The binder covers a helical face of a CHAD domain-containing protein from Thermoleophilia, where a hydrophobic patch lies beside a cluster of arginines. All structures and binding effects here come from computer modelling, not from measurement.

Target sequence, possibly one domain of the protein: MRGITPKSSFRDAAGRTILTRWREMMSHRDGTLAGDDIEDLHDMRVASRRLRAAMDAFAGAFPERSFARNLKVVKRVTDTLGAARDLDVAVDHLRELLPTLDEADRPGVEGLIARYRAEREGETAHIARLFDRLERDRFGDAFETWIAEHTGVTAKKLNPGPA

Starting binder, an 83-residue minibinder: QAKVTVNVPLPKNAIGKLAEGEVTIDGVTYPALFILAPDDDDDDDDDVALGDIVYYDDEEDEYVILEADATKNDDDTYTFTVN

Here is the predicted structure of the unmutated complex.
């Protein structure tokens, strides 16, 4: 390690931030696919937007073509999660409205909730297909290798030892 | 209660852009980088944002990333708040 102080290393900051957000996003994947708690999708969506923003902020640490390729994949993840998240938000809003309605109005709103929940299951399938494809392509390994190649930051460097 | 509150000058189209500044943690001031990301809104919206604060902790020899909420001020700045 020579010539670059830790305080001024743009590439080191880039690598740590992007890898941290990538791993945080991926930590919510299994919960999101299981669908038992909508907070998993929410948290995954939040992490994906932070990841996208971190990549844009640190774009100068990476070659243009490989950066554009990887950003395109991250953007696709963000958009896919967003489609599912929008339906969760819509259902939550309707559920909050439901107890405020007269009895005569409830069946229509319950029908709309059921329709949005059915559509939401289709979005879970879209998410599952996206991650099945990324796994087959070994994108996660390639992405983390790409970060290490251009910044020097690996998962081991990020979390060198547990307590 | 927020541990850190920093007003960061960012341009109006600041999402995905890097601002440089300082952050003070427990009385120690560090050079820091500030990143703005939109909140979980389907359309890009500049009203409320998520923020990351990235600073170098020289005792741990590592960069630290702090999750922040970012609120747009009336001038061209954002207030980053860490809880």
């Amino acid at each position: 390690m020579r010539g670059i102080t830790p305080k001024s290393s743009f590439r080191d900051a880039a690598g740590r931030t992007i890898l941290t957000r990538w791993r945080e996003m991926m930590s919510h994947r299994d919960g999101t696919l299981a669908g038992d708690d909508i907070e998993d999708l929410h948290d995954m969506r939040v992490a994906s937007r932070r990841l996208r923003a971190a990549m844009d902020a640190f774009a100068g640490a990476f070659p243009e073509r490989s950066f554009a390729r990887n950003l395109k994949v991250v953007k696709r993840v963000t958009d896919t999660l967003g489609a599912a998240r929008d339906l969760d938000v819509a259902v939550d809003h309707l559920r909050e409205l439901l107890p405020t309605l007269d009895e005569a109005d409830r069946p229509g709103v319950e029908g709309l909730i059921a329709r949005y929940r059915a559509e939401r299951e289709g979005e879970t399938a879209h998410i599952a297909r996206l991650f099945d494809r990324l796994e087959r392509d070994r994108f996660g390994d390639a992405f983390e290798t790409w970060i290490a190649e251009h910044t020097g930051v690996t998962a081991k460097k990020l979390n060198p030892g547990p307590a | 209660q927020a541990k850190v509150t920093v007003n960061v000058p960012l341009p109006k189209n600041a999402i995905g852009k890097l601002a440089e500044g300082e952050v003070t943690i427990d009385g120690v001031t560090y050079p820091a980088l500030f990143i703005l990301a939109p909140d979980d809104d389907d359309d890009d919206d500049d009203d409320v944002a998520l923020g990351d604060i990235v600073y170098y902790d020289d005792e741990e020899d590592e960069y630290v990333i702090l999750e922040a909420d970012a609120t747009k001020n009336d001038d061209d700045t954002y207030t980053f708040t860490v809880n």

The binder lays its strands across this face, with an acidic loop at one edge. Every swap is in the binder, and each variant is built on and compared with the running best, initially the starting design.

## Variant 1

Would A37I/D41E/D52Y/D61M be considered affinity-maturing? No, predicted affinity erodes sharply, and the swaps are dropped. Binder D52 originally forms salt bridges with target R21 and R50, A37 and D41 graze target R49, and D61 makes no lasting contact. The variant has no reliable pose. Losing D52's charge or crowding position 37 could be responsible, but neither is tested alone.

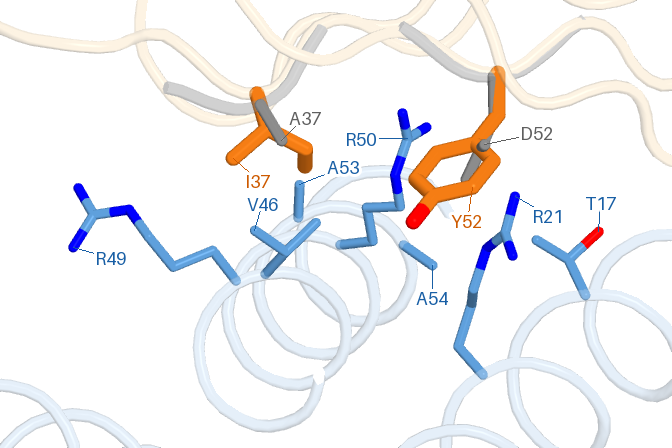
D52Y and A37I are overlaid on the earlier pose near target R21, R49, R50 and A53, with old side chains gray, new ones orange and target residues blue. These views use one predicted model apiece and draw its polar contacts as dashes; the text goes by what most predictions agree on, which may be fewer bonds.

## Variant 2

What does P38Q do to affinity for the target? Nothing meaningful is predicted, so proline stays. Either residue at this third-strand position only brushes target R49.

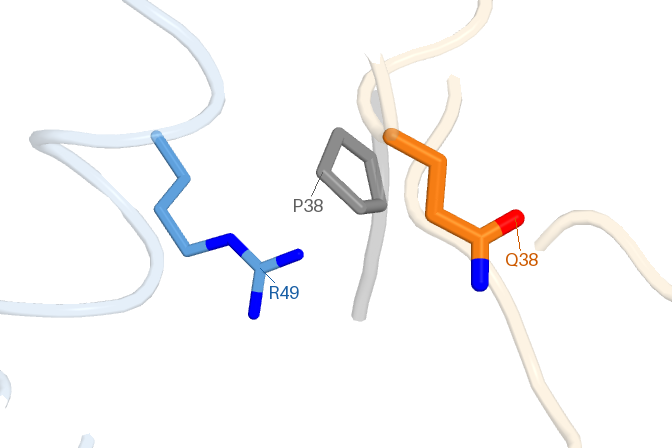
P38Q is shown with target R49.

## Variant 3

What would you predict for target engagement after Y56H? Probably no change, and tyrosine remains. Neither ring, on the fourth strand, keeps a steady contact with the target.

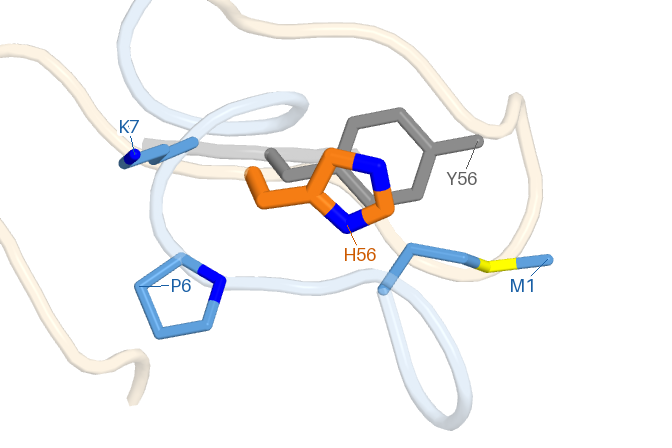
Y56H is shown with target M1, P6 and K7.

## Variant 4

Would Y63W count as affinity-maturing? Yes, predicted affinity improves, making this the running best. On the fifth strand, tyrosine hydrogen-bonds to the backbone of target S9 and rests against D12, A13 and R16. Tryptophan keeps all but the R16 contact, which binder I65 picks up, and adds packing and further hydrogen bonding to S9. Its larger ring, which still carries a hydrogen-bond donor, may fit this spot more fully.

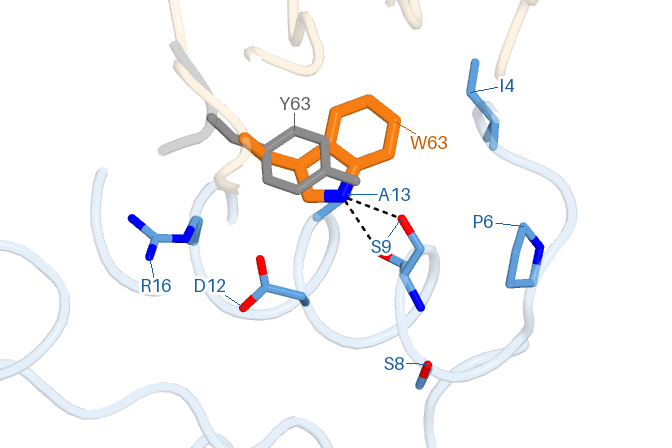
Y63W is shown with target S9, D12, A13 and R16.

## Variant 5

What does I35N do to affinity? It lowers it steeply in the model, so isoleucine stays. From the third strand, I35 nestles against target A53, A54, A57 and F58; with asparagine, no dependable pose emerges. A polar amide is probably costly to bury on this hydrophobic patch.

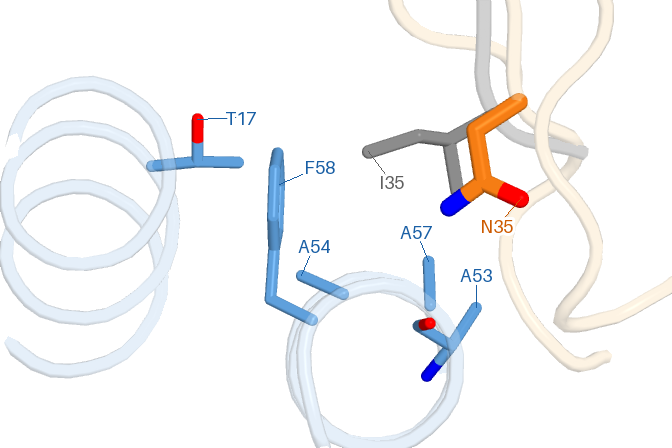
I35N is overlaid on the earlier pose beside target A53, A54, A57 and F58.

## Variant 6

What consequence would you expect from L10F? Probably unchanged engagement, and leucine is kept. This loop position has no persistent target contact with either side chain.

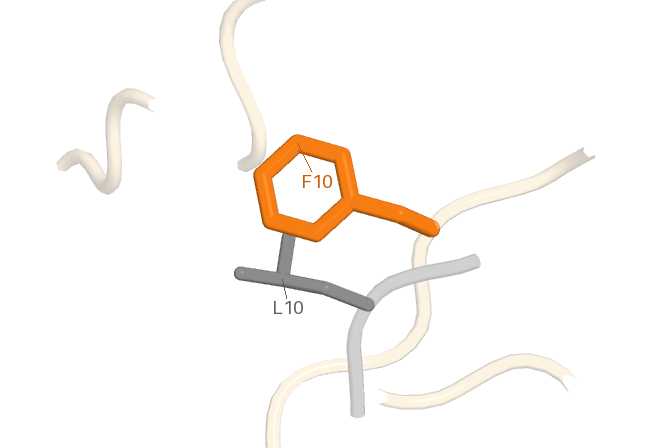
L10F is shown, with no target residue near enough to draw.

## Variant 7

Is E67D an affinity-maturing change? Yes, computed affinity rises, and it joins the running best. In the tryptophan-bearing design, this fifth-strand glutamate forms a salt bridge with target R50. Aspartate pairs with target R21 instead, while still lying against R50. Both sit near the like-charged target E24, so the gain may reflect better placement of the shorter acid between the arginines.

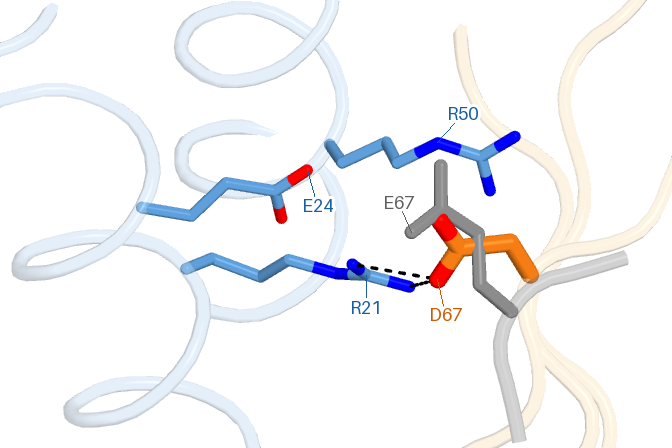
E67D is shown with target R21, E24 and R50.

## Variant 8

How does D42G affect affinity? Predicted affinity holds steady, and the swap is not adopted. Binder D42, in the acidic loop, starts out near the like-charged target D86, but that contact is already gone in the running best. Glycine makes none either.

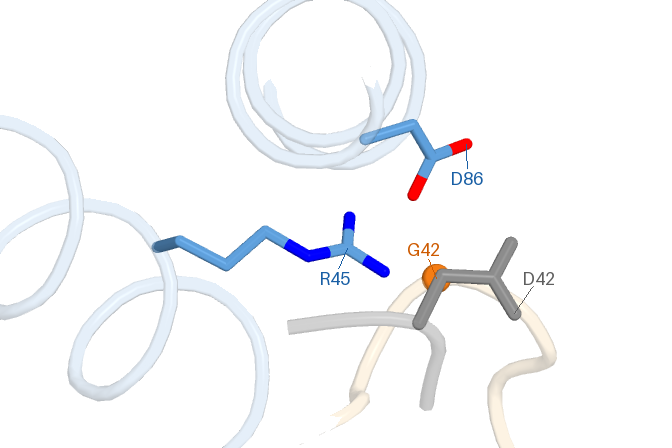
D42G is shown with target R45 and D86.

## Variant 9

What would you predict for engagement after D42G/D44K/V54I/D69K? Probably stronger engagement, and all four swaps carry forward. On the fourth strand, valine 54 only skims target A13 and T17, whereas isoleucine reaches target F58, plausibly extending the hydrophobic contact. Position 44 loses its faint touch on target R85 and V89, and neither 42 nor 69 has a steady partner before or after. D42G alone is neutral, but the credit cannot be assigned to any one swap.

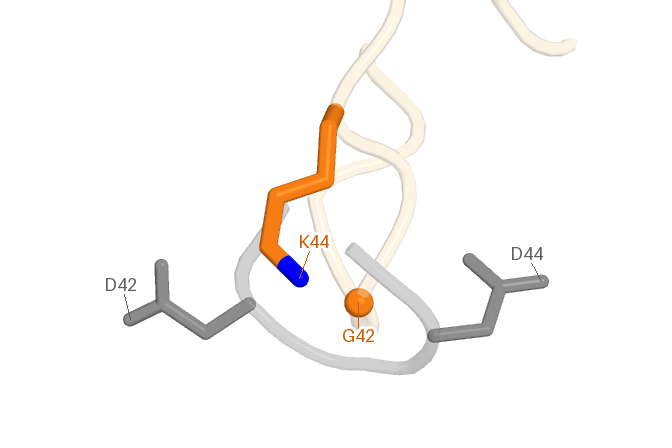
D44K and D42G are shown with the old binder overlaid on the new pose and no target residue near enough to draw.

## Variant 10

Would D39P be considered affinity-maturing? Yes, modelled affinity increases, giving a new running best. The loop aspartate has no stable contact, but with proline the backbone here hydrogen-bonds to target R49. Binder D40 leaves target R45 and R49 to hydrogen-bond with H42, while binder D41 gains a salt bridge to R49. Proline restricts backbone motion and may hold the loop in a more suitable shape.

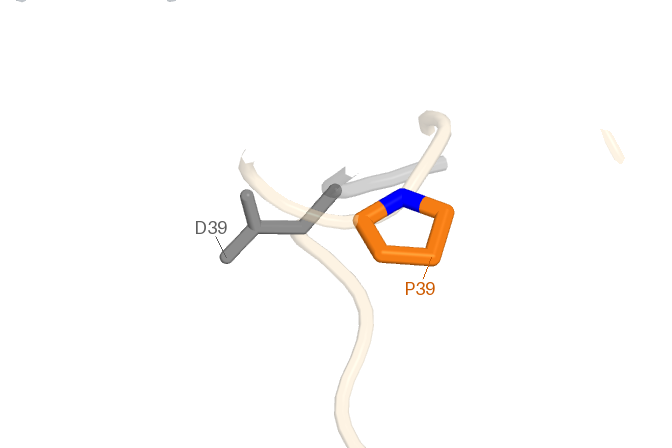
D39P is shown, with no target residue near enough to draw.

## Variant 11

What does I65V do to affinity? Nothing appreciable is predicted, and isoleucine remains. On the fifth strand it lies against target R16, T17 and T20, while the smaller valine reaches only T17. The outer contacts apparently contribute little.

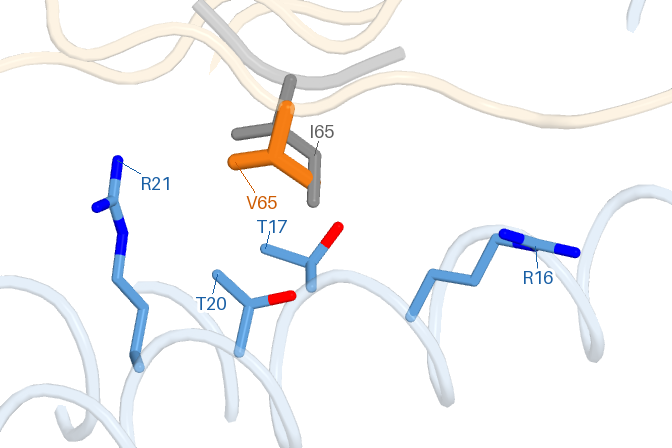
I65V is shown with target R16, T17, T20 and R21.

## Variant 12

What consequence would you predict for V82A? Probably no change in engagement, so valine stays. Neither residue at this sixth-strand position holds on to the target.

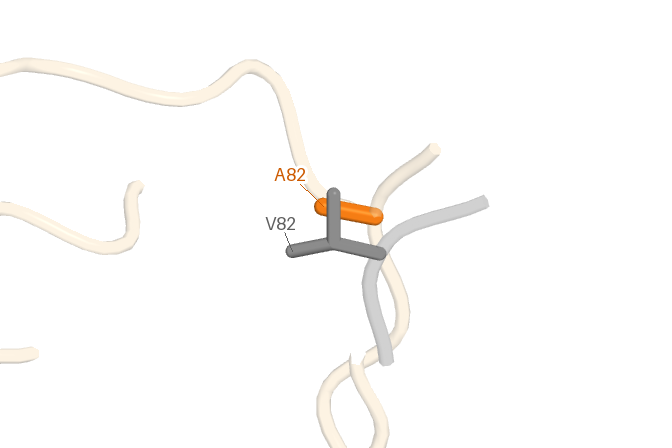
V82A is shown, with no target residue near enough to draw.

## Variant 13

Does L33I/I35M/D40N/L66Y mature affinity? No, predicted affinity falls a long way, and the variant is set aside. Binder positions 33 and 35 both lose contact with target F58, and methionine also gives up target A53, keeping A54 and A57. Asparagine 40 loses the hydrogen bond to target H42, while either residue at 66 just grazes target R21. Poorer coverage of the hydrophobic patch is a likely cause, though the swaps are not separated.

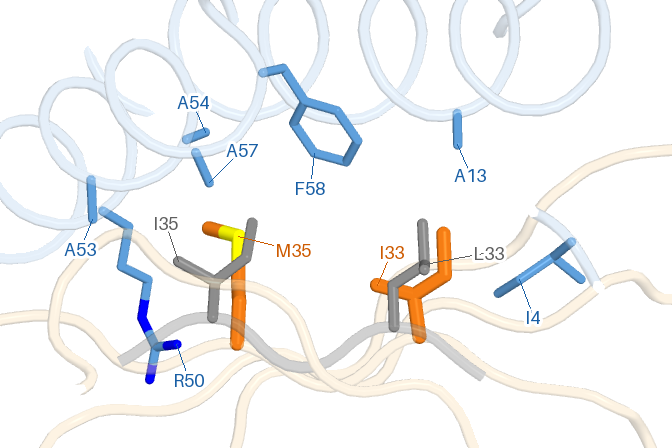
I35M and L33I are shown with target A13, A53, A54, A57 and F58.

## Variant 14

What does A37E do to affinity? It lowers it greatly in the prediction, so alanine is retained. This third-strand alanine sits lightly against target R49, R50 and A53. Glutamate presses on R49 and A53 and forms a salt bridge with R49, and binder D40 bridges to target R45 and R49. However, the hydrogen bonds from binder P39 to R49 and from D40 to H42 disappear, as does P38's packing on R49. The larger side chain may disturb the loop at a cost the new charge pairs cannot repay.

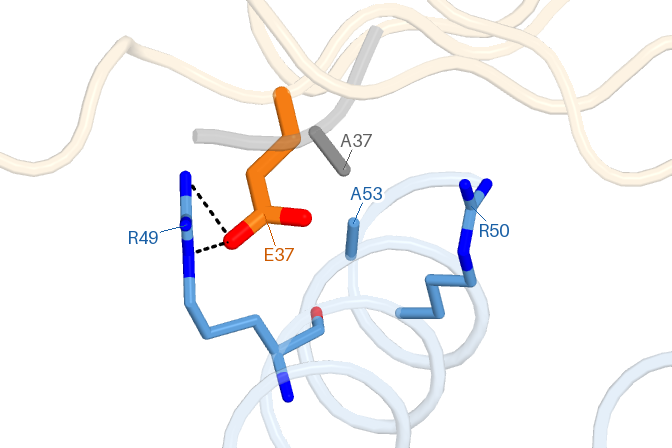
A37E is shown with target R49, R50 and A53.

## Variant 15

What would you expect of engagement after D61E? Probably no change, and aspartate stays. Lengthening this fifth-strand acid leaves it still without a regular partner on the target.

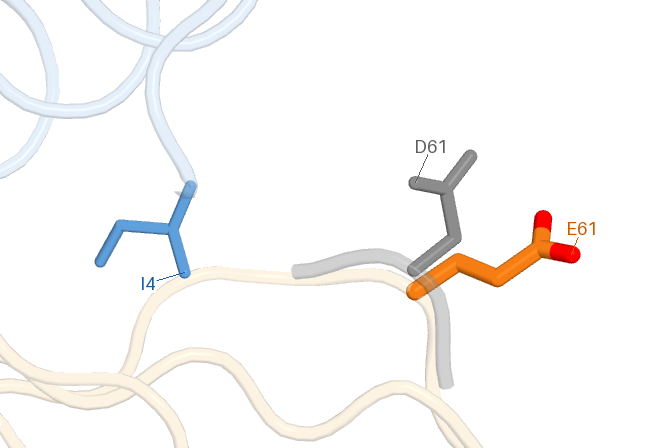
D61E is shown with target I4.

## Variant 16

Would Y56F be considered affinity-maturing? No, predicted affinity stays flat, and tyrosine is kept. With or without its hydroxyl, the ring makes no sustained target contact, just as with histidine.

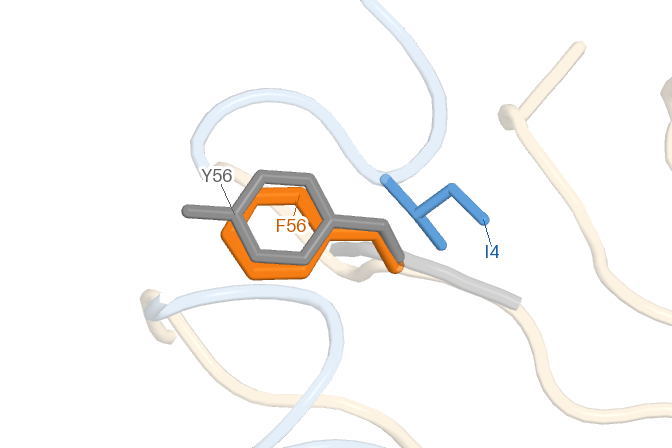
Y56F is shown with target I4.

## What the target wants

The best design overall is variant 10, which carries D39P/D42G/D44K/V54I/Y63W/E67D/D69K and is predicted to bind far better than the start, with a confidently modelled interface.

Final sequence: QAKVTVNVPLPKNAIGKLAEGEVTIDGVTYPALFILAPPDDGDKDDDVALGDIIYYDDEEDEWVILDAKATKNDDDTYTFTVN

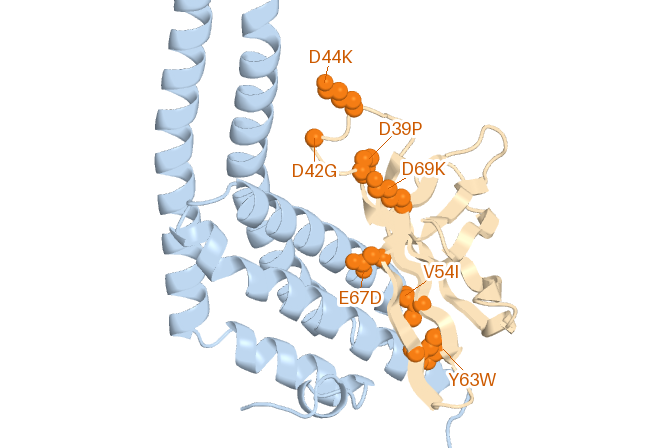
The final complex shows the target in pale blue, the binder in pale orange and the changed side chains as orange spheres.

The predictions favor hydrophobic side chains at binder positions 18, 33, 35 and 54 around target F58, especially isoleucine at 35, which also covers target A53, A54 and A57. Tryptophan suits position 63, against target S9, D12 and A13, while 65 accepts isoleucine or valine. Aspartates at 52 and 67 complement target R21 and R50, and the binder backbone adds hydrogen bonds from G16 to target A57 and from G51 and A68 to R50.

In the loop, the predictions favor proline at 39, with D40 meeting target H42 and D41 pairing with target R45 and R49. Binder K44 also pairs with target E96 in the final model, although that contact is not evident when the swap first appears.

They disfavor a polar residue at 35, glutamate in place of the small alanine at 37, and combinations that strip contacts from target F58 or remove the charge at 52. Single swaps at positions without steady contacts mostly change little, unless, as at 39, they rearrange how neighboring residues meet the target.